# Nanobody replacements against an Agrobacterium KTSC domain-containing protein

Target sequence: MIIKETDRFLKTEEEHEVYVIYWVDGVRHYYIIPKGFDGFSARRDRDNISVVDNRISKGFRLIRSSSGNDMLLHEALLEGDLLDRLLEPQDPEAVQEFKKKLELNDEKPALF

Starting nanobody: EVQLVESGGGLVQAGGSLRLSCVASGITSLRFYTAWYRQPPGNERDWVATIIAGEISYADSVKGRFTVSRDNAKNTLYLQMNSLEPEDTATYYCWDGLRQIWGQGTLVTVSS

Structure prediction before any mutation:
Amino acid sequence: MIIKETDRFLKTEEEHEVYVIYWVDGVRHYYIIPKGFDGFSARRDRDNISVVDNRISKGFRLIRSSSGNDMLLHEALLEGDLLDRLLEPQDPEAVQEFKKKLELNDEKPALF
Amino acid sequence: EVQLVESGGGLVQAGGSLRLSCVASGITSLRFYTAWYRQPPGNERDWVATIIAGEISYADSVKGRFTVSRDNAKNTLYLQMNSLEPEDTATYYCWDGLRQIWGQGTLVTVSS
Repeated sequence: MIIKETDRFLKTEEEHEVYVIYWVDGVRHYYIIPKGFDGFSARRDRDNISVVDNRISKGFRLIRSSSGNDMLLHEALLEGDLLDRLLEPQDPEAVQEFKKKLELNDEKPALF
Repeated sequence: EVQLVESGGGLVQAGGSLRLSCVASGITSLRFYTAWYRQPPGNERDWVATIIAGEISYADSVKGRFTVSRDNAKNTLYLQMNSLEPEDTATYYCWDGLRQIWGQGTLVTVSS
């Protein structure tokens, strides 16, 4: 999934790949990694945010709950402590480790 | 393996307060996607509250009376229950949404 973030003062637009989607009281939220960031940054679905590509990559898992506070995330985030390191970005290697796992998942080898 | 252990349940008079704890062991993102549920005697499990990505959502029946908090250093989720009523009598469960695991539960009995 790709979202577009607009700055109306600078009249700029940025596209972001989305790595987590979650709902809080019916309001959609996104986790992205902005350029130069060492971890996740949250965006709320309103104001200056729009979805420009709603396709979900392979390896994403939907977690439903009876509350309706659901989450859609890449399963690589469920391994080890990677998610914690991305949420508290004090480890600049966490982003590189995550993106490497995403590349390997998208580029499945022809032989095992 | 992630394991969840609830504690702090007991017998309390109506209008009283209790604080429940959920302690996670192992590698966990307890602060990222967790919830409290309750199961009244002879009834289905009902949603109480969710913490998702630092946002907190409550069921209407507990808003203003119950408060979720966390201690990241102790990997512990709390449920502060105030102004308890007999209808709050239930086994309270902690749930990890990312790994879809449940704790064993802790019984809360509210007497009139």

All structures and outcomes here are computed predictions, untested by experiment.

## A53D

Problem: The starting nanobody is the first template. What does A53D in its CDR2 do?

Solution: Predicted binding is much weaker. A53 rests against target Y22 and Y31, whereas the mutant cannot be placed reliably. Burying a charge beside these rings is probably costly.

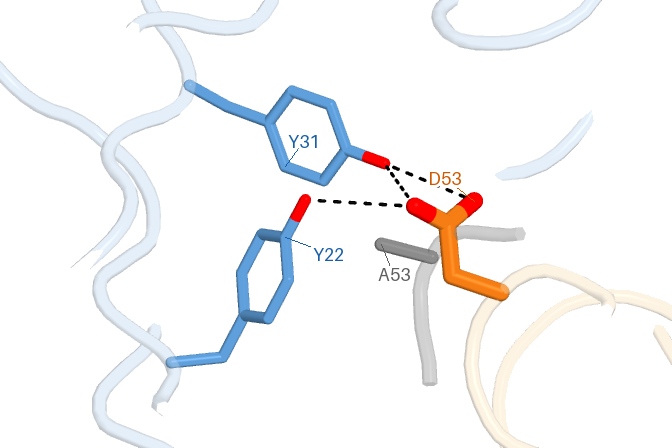
A53D near target Y22 and Y31, with the old side chain gray, the new one orange and target residues blue. Each close-up shows one of several predicted models, with close polar atoms joined by dashes; some don't hold up in repeat predictions, and the text doesn't count them.

## L98A

Problem: How does L98A in CDR3 fare?

Solution: It is predicted to impair binding severely. L98 packs against target L78, and with alanine no dependable complex emerges. A methyl group may be too short to reach this helical leucine.

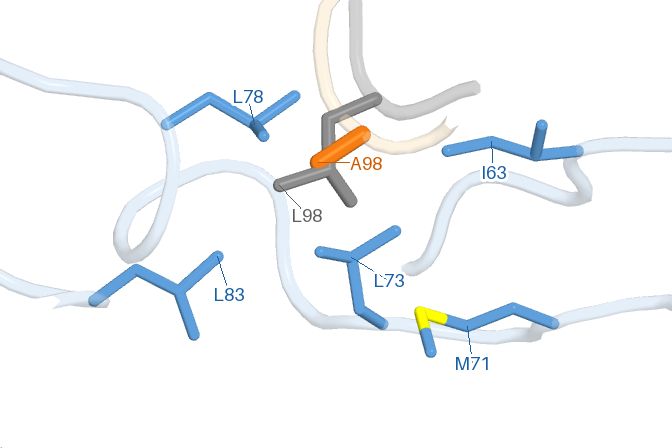
L98A with target I63, M71, L73, L78 and L83.

## A53L and Q100R

Problem: What follows from pairing A53L with Q100R in CDR3?

Solution: By the model, this mutant is far less likely to bind. A53 meets target Y22 and Y31, while Q100 only grazes target I63. The new contacts are uncertain. Leucine may crowd the tyrosines, but its effect cannot be separated from arginine's.

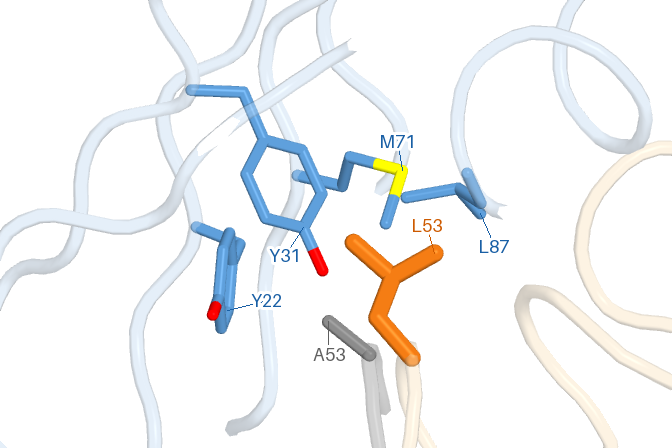
A53L with target Y22, Y31, M71 and L87.

## A53W and Q100K

Problem: What about A53W with Q100K?

Solution: The pair is predicted to bind much worse. With no reliable placement, it is unclear what becomes of the contacts with target Y22, Y31 and I63. Tryptophan could be too bulky for alanine's space, although lysine may contribute.

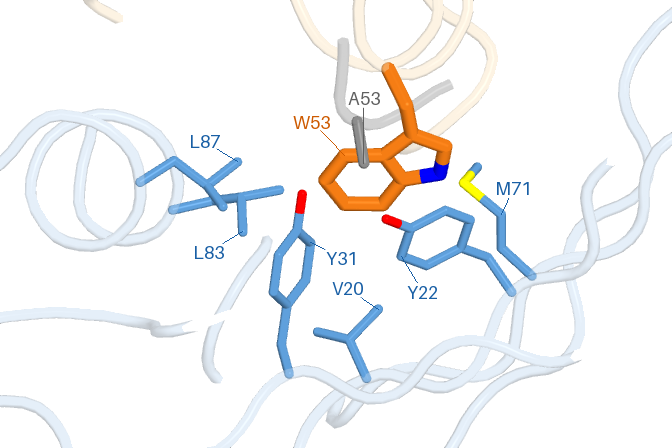
A53W among target V20, Y22, Y31, M71, L83 and L87.

## T50Y

Problem: How does T50Y in CDR2 compare with the template?

Solution: Predicted binding is weaker. T50 touches target N69, and tyrosine reaches target S67 as well. Binder R31 gains packing against target E88, but binder A53 loses target Y31. The larger ring may shift CDR2, so an added contact need not mean a better fit.

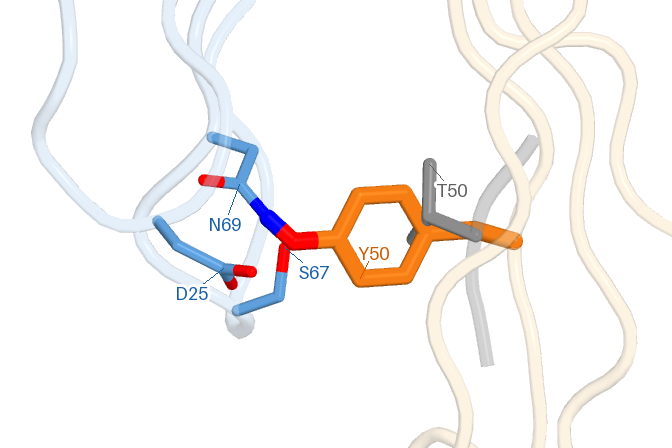
T50Y beside target D25, S67 and N69.

## L98G

Problem: What happens with L98G?

Solution: The model makes binding far less likely. Glycine removes the side chain that met target L78, and the mutant's position is unresolved. As with alanine, lost hydrophobic packing is a plausible cause, perhaps compounded by a more flexible loop.

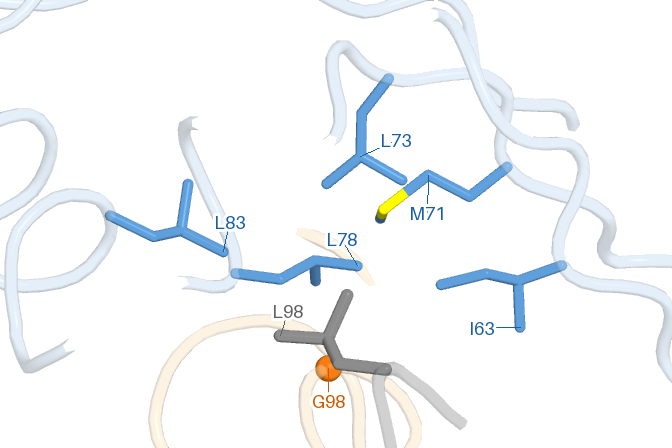
L98G with target I63, M71, L73, L78 and L83.

## S57D

Problem: What is the effect of S57D in CDR2?

Solution: Predicted binding becomes much weaker. S57 hydrogen-bonds to D25 in a target loop, while the mutant has no trustworthy pose. Aspartate cannot donate that bond and probably repels the target's carboxylate.

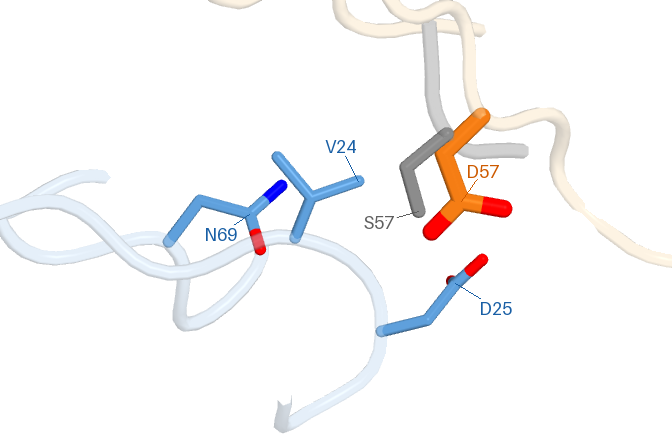
S57D near target V24, D25 and N69.

## Y33E

Problem: How does the template respond to Y33E in CDR1?

Solution: The mutant is predicted to bind far worse. Y33 lies against target strand residues I63 and M71 and hydrogen-bonds to the backbone of target N69. Glutamate's contacts cannot be assigned, but its charge seems poorly suited to this hydrophobic patch.

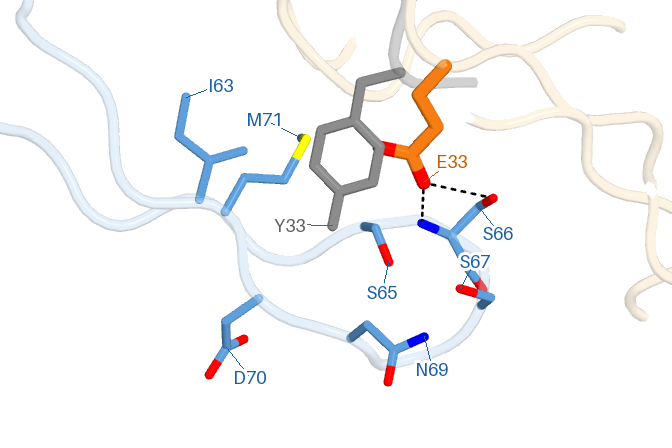
Y33E with target residues including I63, S65, N69 and M71.

## F32D and E55I

Problem: What do F32D in CDR1 and E55I in CDR2 do together?

Solution: They are predicted to impair binding greatly. F32 nestles among target Y31, M71, L83 and L87, and E55 touches target V24. The mutant yields no convincing complex. Putting a charge among those largely nonpolar neighbors of F32 is a likely problem, though neither replacement is tested alone.

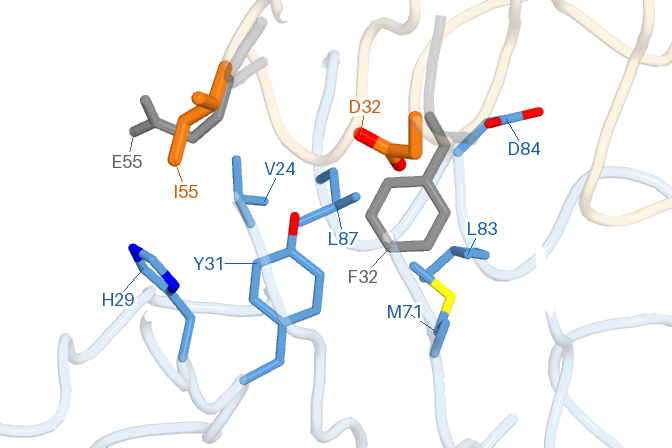
F32D and E55I with target residues including V24, Y31, M71, L83 and L87.

## R31N and Q100Y

Problem: How does R31N in CDR1 fare alongside Q100Y?

Solution: This mutant is much less likely to bind, by the model. R31 forms a salt bridge with target E88, whereas Q100 merely brushes target I63. The new arrangement is uncertain. Neutral asparagine cannot keep the charge pair, which may matter, but tyrosine could also interfere.

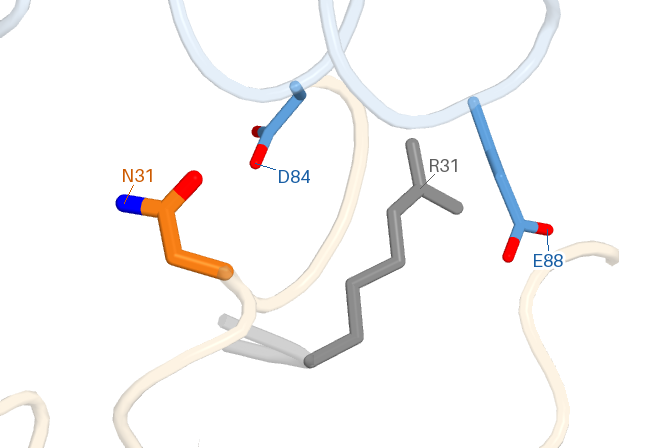
R31N beside target D84 and E88.

## I52R and G97K

Problem: What comes of I52R in CDR2 with G97K in CDR3?

Solution: Predicted binding is far weaker. I52 fits against target Y22, V24 and M71, and G97 scarcely reaches target I63. The mutant cannot be positioned with confidence. Both replacements bring long, charged chains toward hydrophobic strand residues, so either could be responsible.

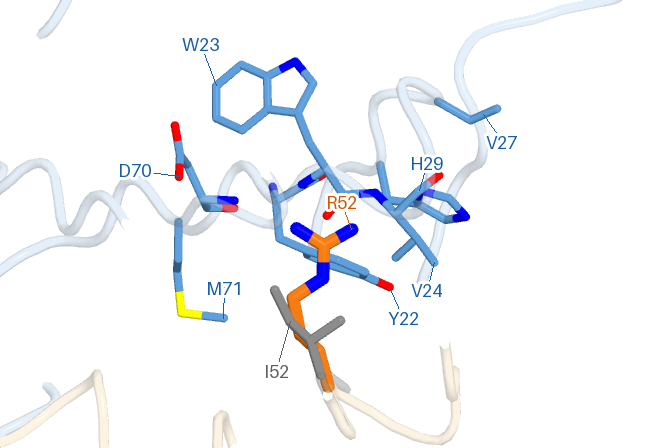
I52R, with the mutant laid onto the template's pose, near target residues including Y22, V24 and M71.

## E55W and L98V

Problem: What changes with E55W and L98V?

Solution: The mutant is predicted to bind worse. W55 retains target V24 and adds H29, while V98 retains target L78 and adds L83. Binder R31 also gains packing against target E88. However, hydrogen bonds from binder S29 to target D84 and binder S57 to target D25 disappear. These losses may outweigh the added packing, but cannot be traced to one replacement.

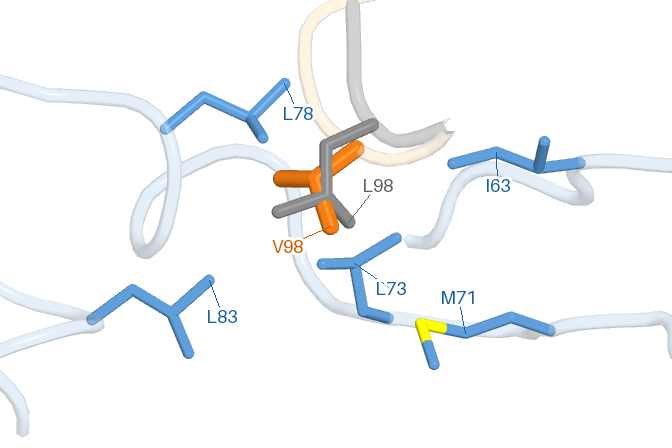
L98V with target I63, M71, L73, L78 and L83.

## I52Y

Problem: What does I52Y do on its own?

Solution: It is predicted to impair binding. Isoleucine's contacts with target Y22, V24 and M71 give way to an uncertain pose. This patch may prefer a compact aliphatic group to a long ring with a polar tip.

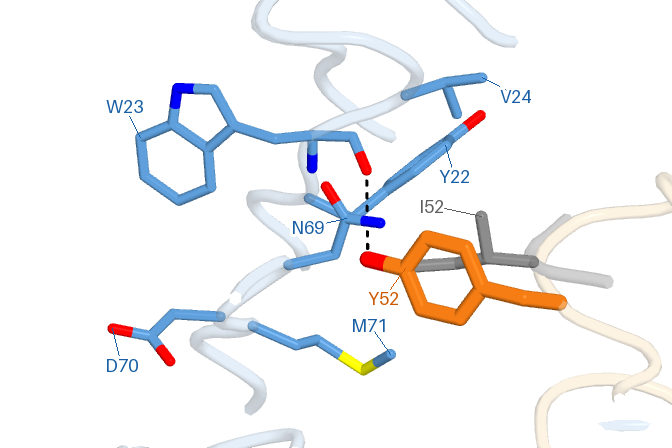
I52Y near target residues including Y22, V24 and M71.

## T28K

Problem: The template is still the starting nanobody. How does T28K in CDR1 compare?

Solution: Predicted binding is stronger, and this mutant becomes the template. T28 hardly contacts target D84, whereas K28 lies against target D81 and forms a salt bridge with it. Lysine's reach and positive charge appear to suit this acidic stretch.

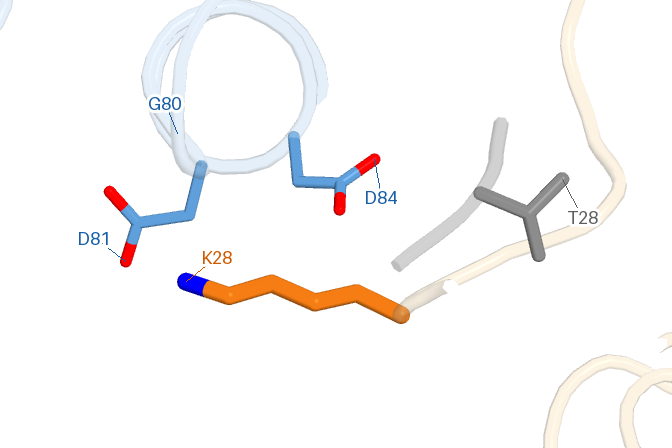
T28K, with the old binder laid onto the new pose, beside target G80, D81 and D84.

## F32N

Problem: With K28 in place, what is the effect of F32N?

Solution: Binding is less likely, by the model. In the template, F32 contacts target V20, Y31, M71, L83 and L87. N32 keeps only the leucines and adds a hydrogen bond to target D84. Binder R31 and L98 gain packing against target E88 and L83, respectively. These gains apparently do not offset placing a polar amide in hydrophobic surroundings.

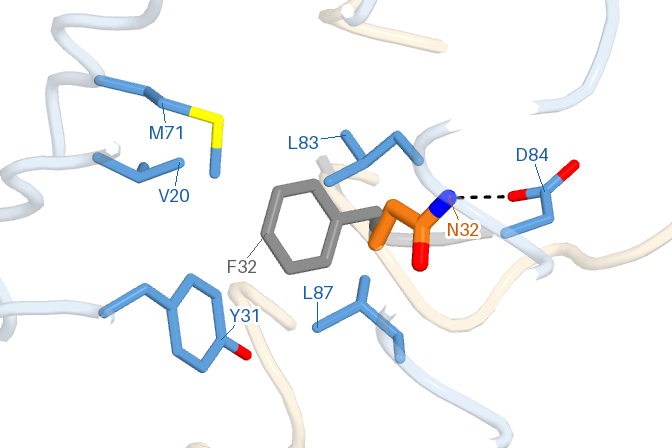
F32N among target V20, Y31, M71, L83, D84 and L87.

## Y33F

Problem: What happens when Y33F is made in the T28K template?

Solution: The replacement is predicted to improve binding and is carried forward. F33 loses the hydrogen bond to the target N69 backbone, but keeps target I63 and M71 and adds S65. Binder T50 gains a hydrogen bond to target S65, and framework Y37 gains one to that serine's backbone. Binder W47 shifts from target S67 to S66, while binder I52 loses target M71. The ring seems to be the useful part, and removing its hydroxyl may let neighboring residues settle around the serine.

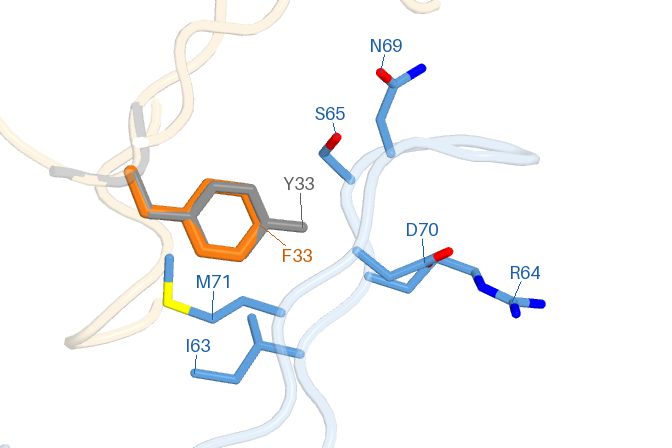
Y33F with target I63, R64, S65, N69, D70 and M71.

## F32I and R99K

Problem: The template now carries T28K and Y33F. What do F32I and, in CDR3, R99K do?

Solution: This mutant is predicted to bind better, so both replacements join the template. I32 gives up target Y31 and M71, keeps L83 and L87, and adds D84, all three in a helix. R99 only skimmed target G80, whereas K99 hydrogen-bonds to the backbone of target L78.

Binder R31 gains a salt bridge with target D84 and a hydrogen bond to its backbone. Binder I52 regains target M71 and loses N69. Isoleucine may preserve hydrophobic packing while letting CDR1 sit closer to the helix, but neither replacement can be credited alone.

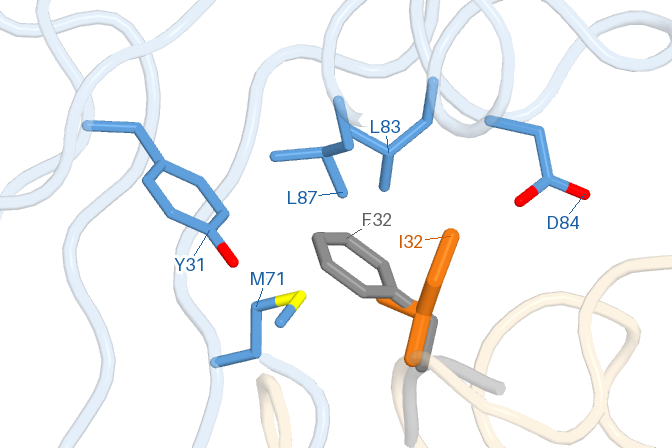
F32I with target Y31, M71, L83, D84 and L87.

## G54I

Problem: How does G54I in CDR2 affect this template?

Solution: Predicted binding is weaker, so G54 stays. Neither residue contacts the target consistently. Elsewhere, binder Y37 and T50 lose their hydrogen bonds to target S65, with Y37 bonding to target S66 instead. Binder W47 returns from target S66 to S67, and binder F33 gains target N69. The effect seems indirect, perhaps because glycine permits a turn that isoleucine strains.

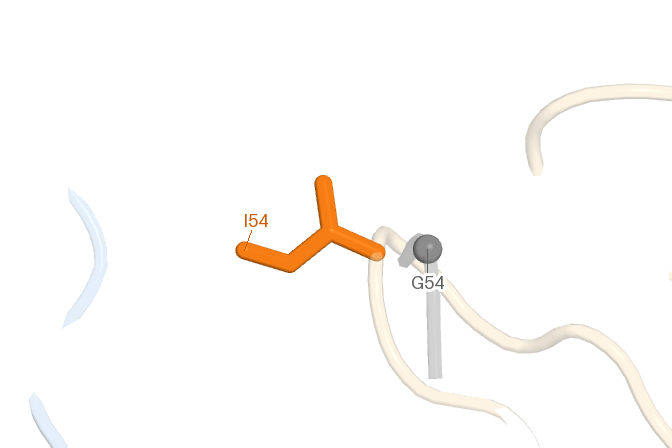
G54I, with no target residue close enough to be drawn.

## The resulting design

The best design carries T28K, F32I, Y33F and R99K. Its predicted binding is much stronger than the starting nanobody's, and its interface is modelled with confidence.

Final sequence: EVQLVESGGGLVQAGGSLRLSCVASGIKSLRIFTAWYRQPPGNERDWVATIIAGEISYADSVKGRFTVSRDNAKNTLYLQMNSLEPEDTATYYCWDGLKQIWGQGTLVTVSS

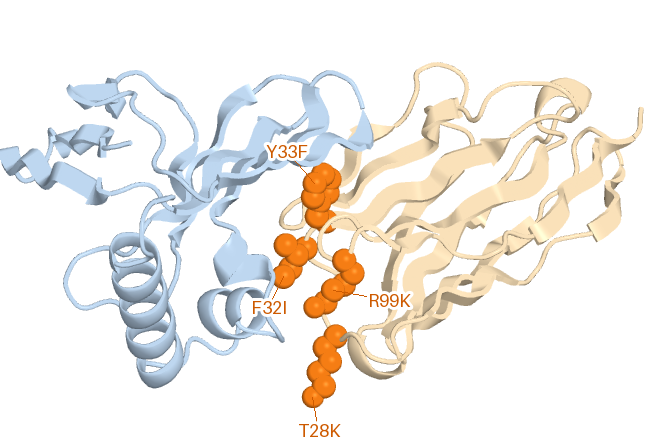
The final complex, with the target pale blue, the binder pale orange and side chains that differ from the start as orange spheres.

## What this target wants from a binder

The predictions favor hydrophobic side chains of fitting size. Binder F33 covers target strand residues I63 and M71, with binder W95 also against I63. Binder I52 meets target Y22, V24 and M71, beside a small A53. On the target's helices, binder I32 meets L83 and L87, and binder L98 meets L78 and L83.

Around this core, they favor positive charges facing acidic residues, notably binder R31 against target D84 and E88. Lysine is also favored at binder position 28, although its salt bridge to target D81 is not among the final contacts. Hydrogen bonds link binder S57 to target D25 and N69, binder Y37 and T50 to target S65, and binder K99 to the target L78 backbone.

In the binder, the predictions argue against acidic residues at 33, 53 and 57, polar residues at 32, shortening L98 to alanine or glycine, tyrosine at 50 or 52, and isoleucine in place of G54. Bulky residues at 53 are also suspect, though that evidence comes only from paired replacements.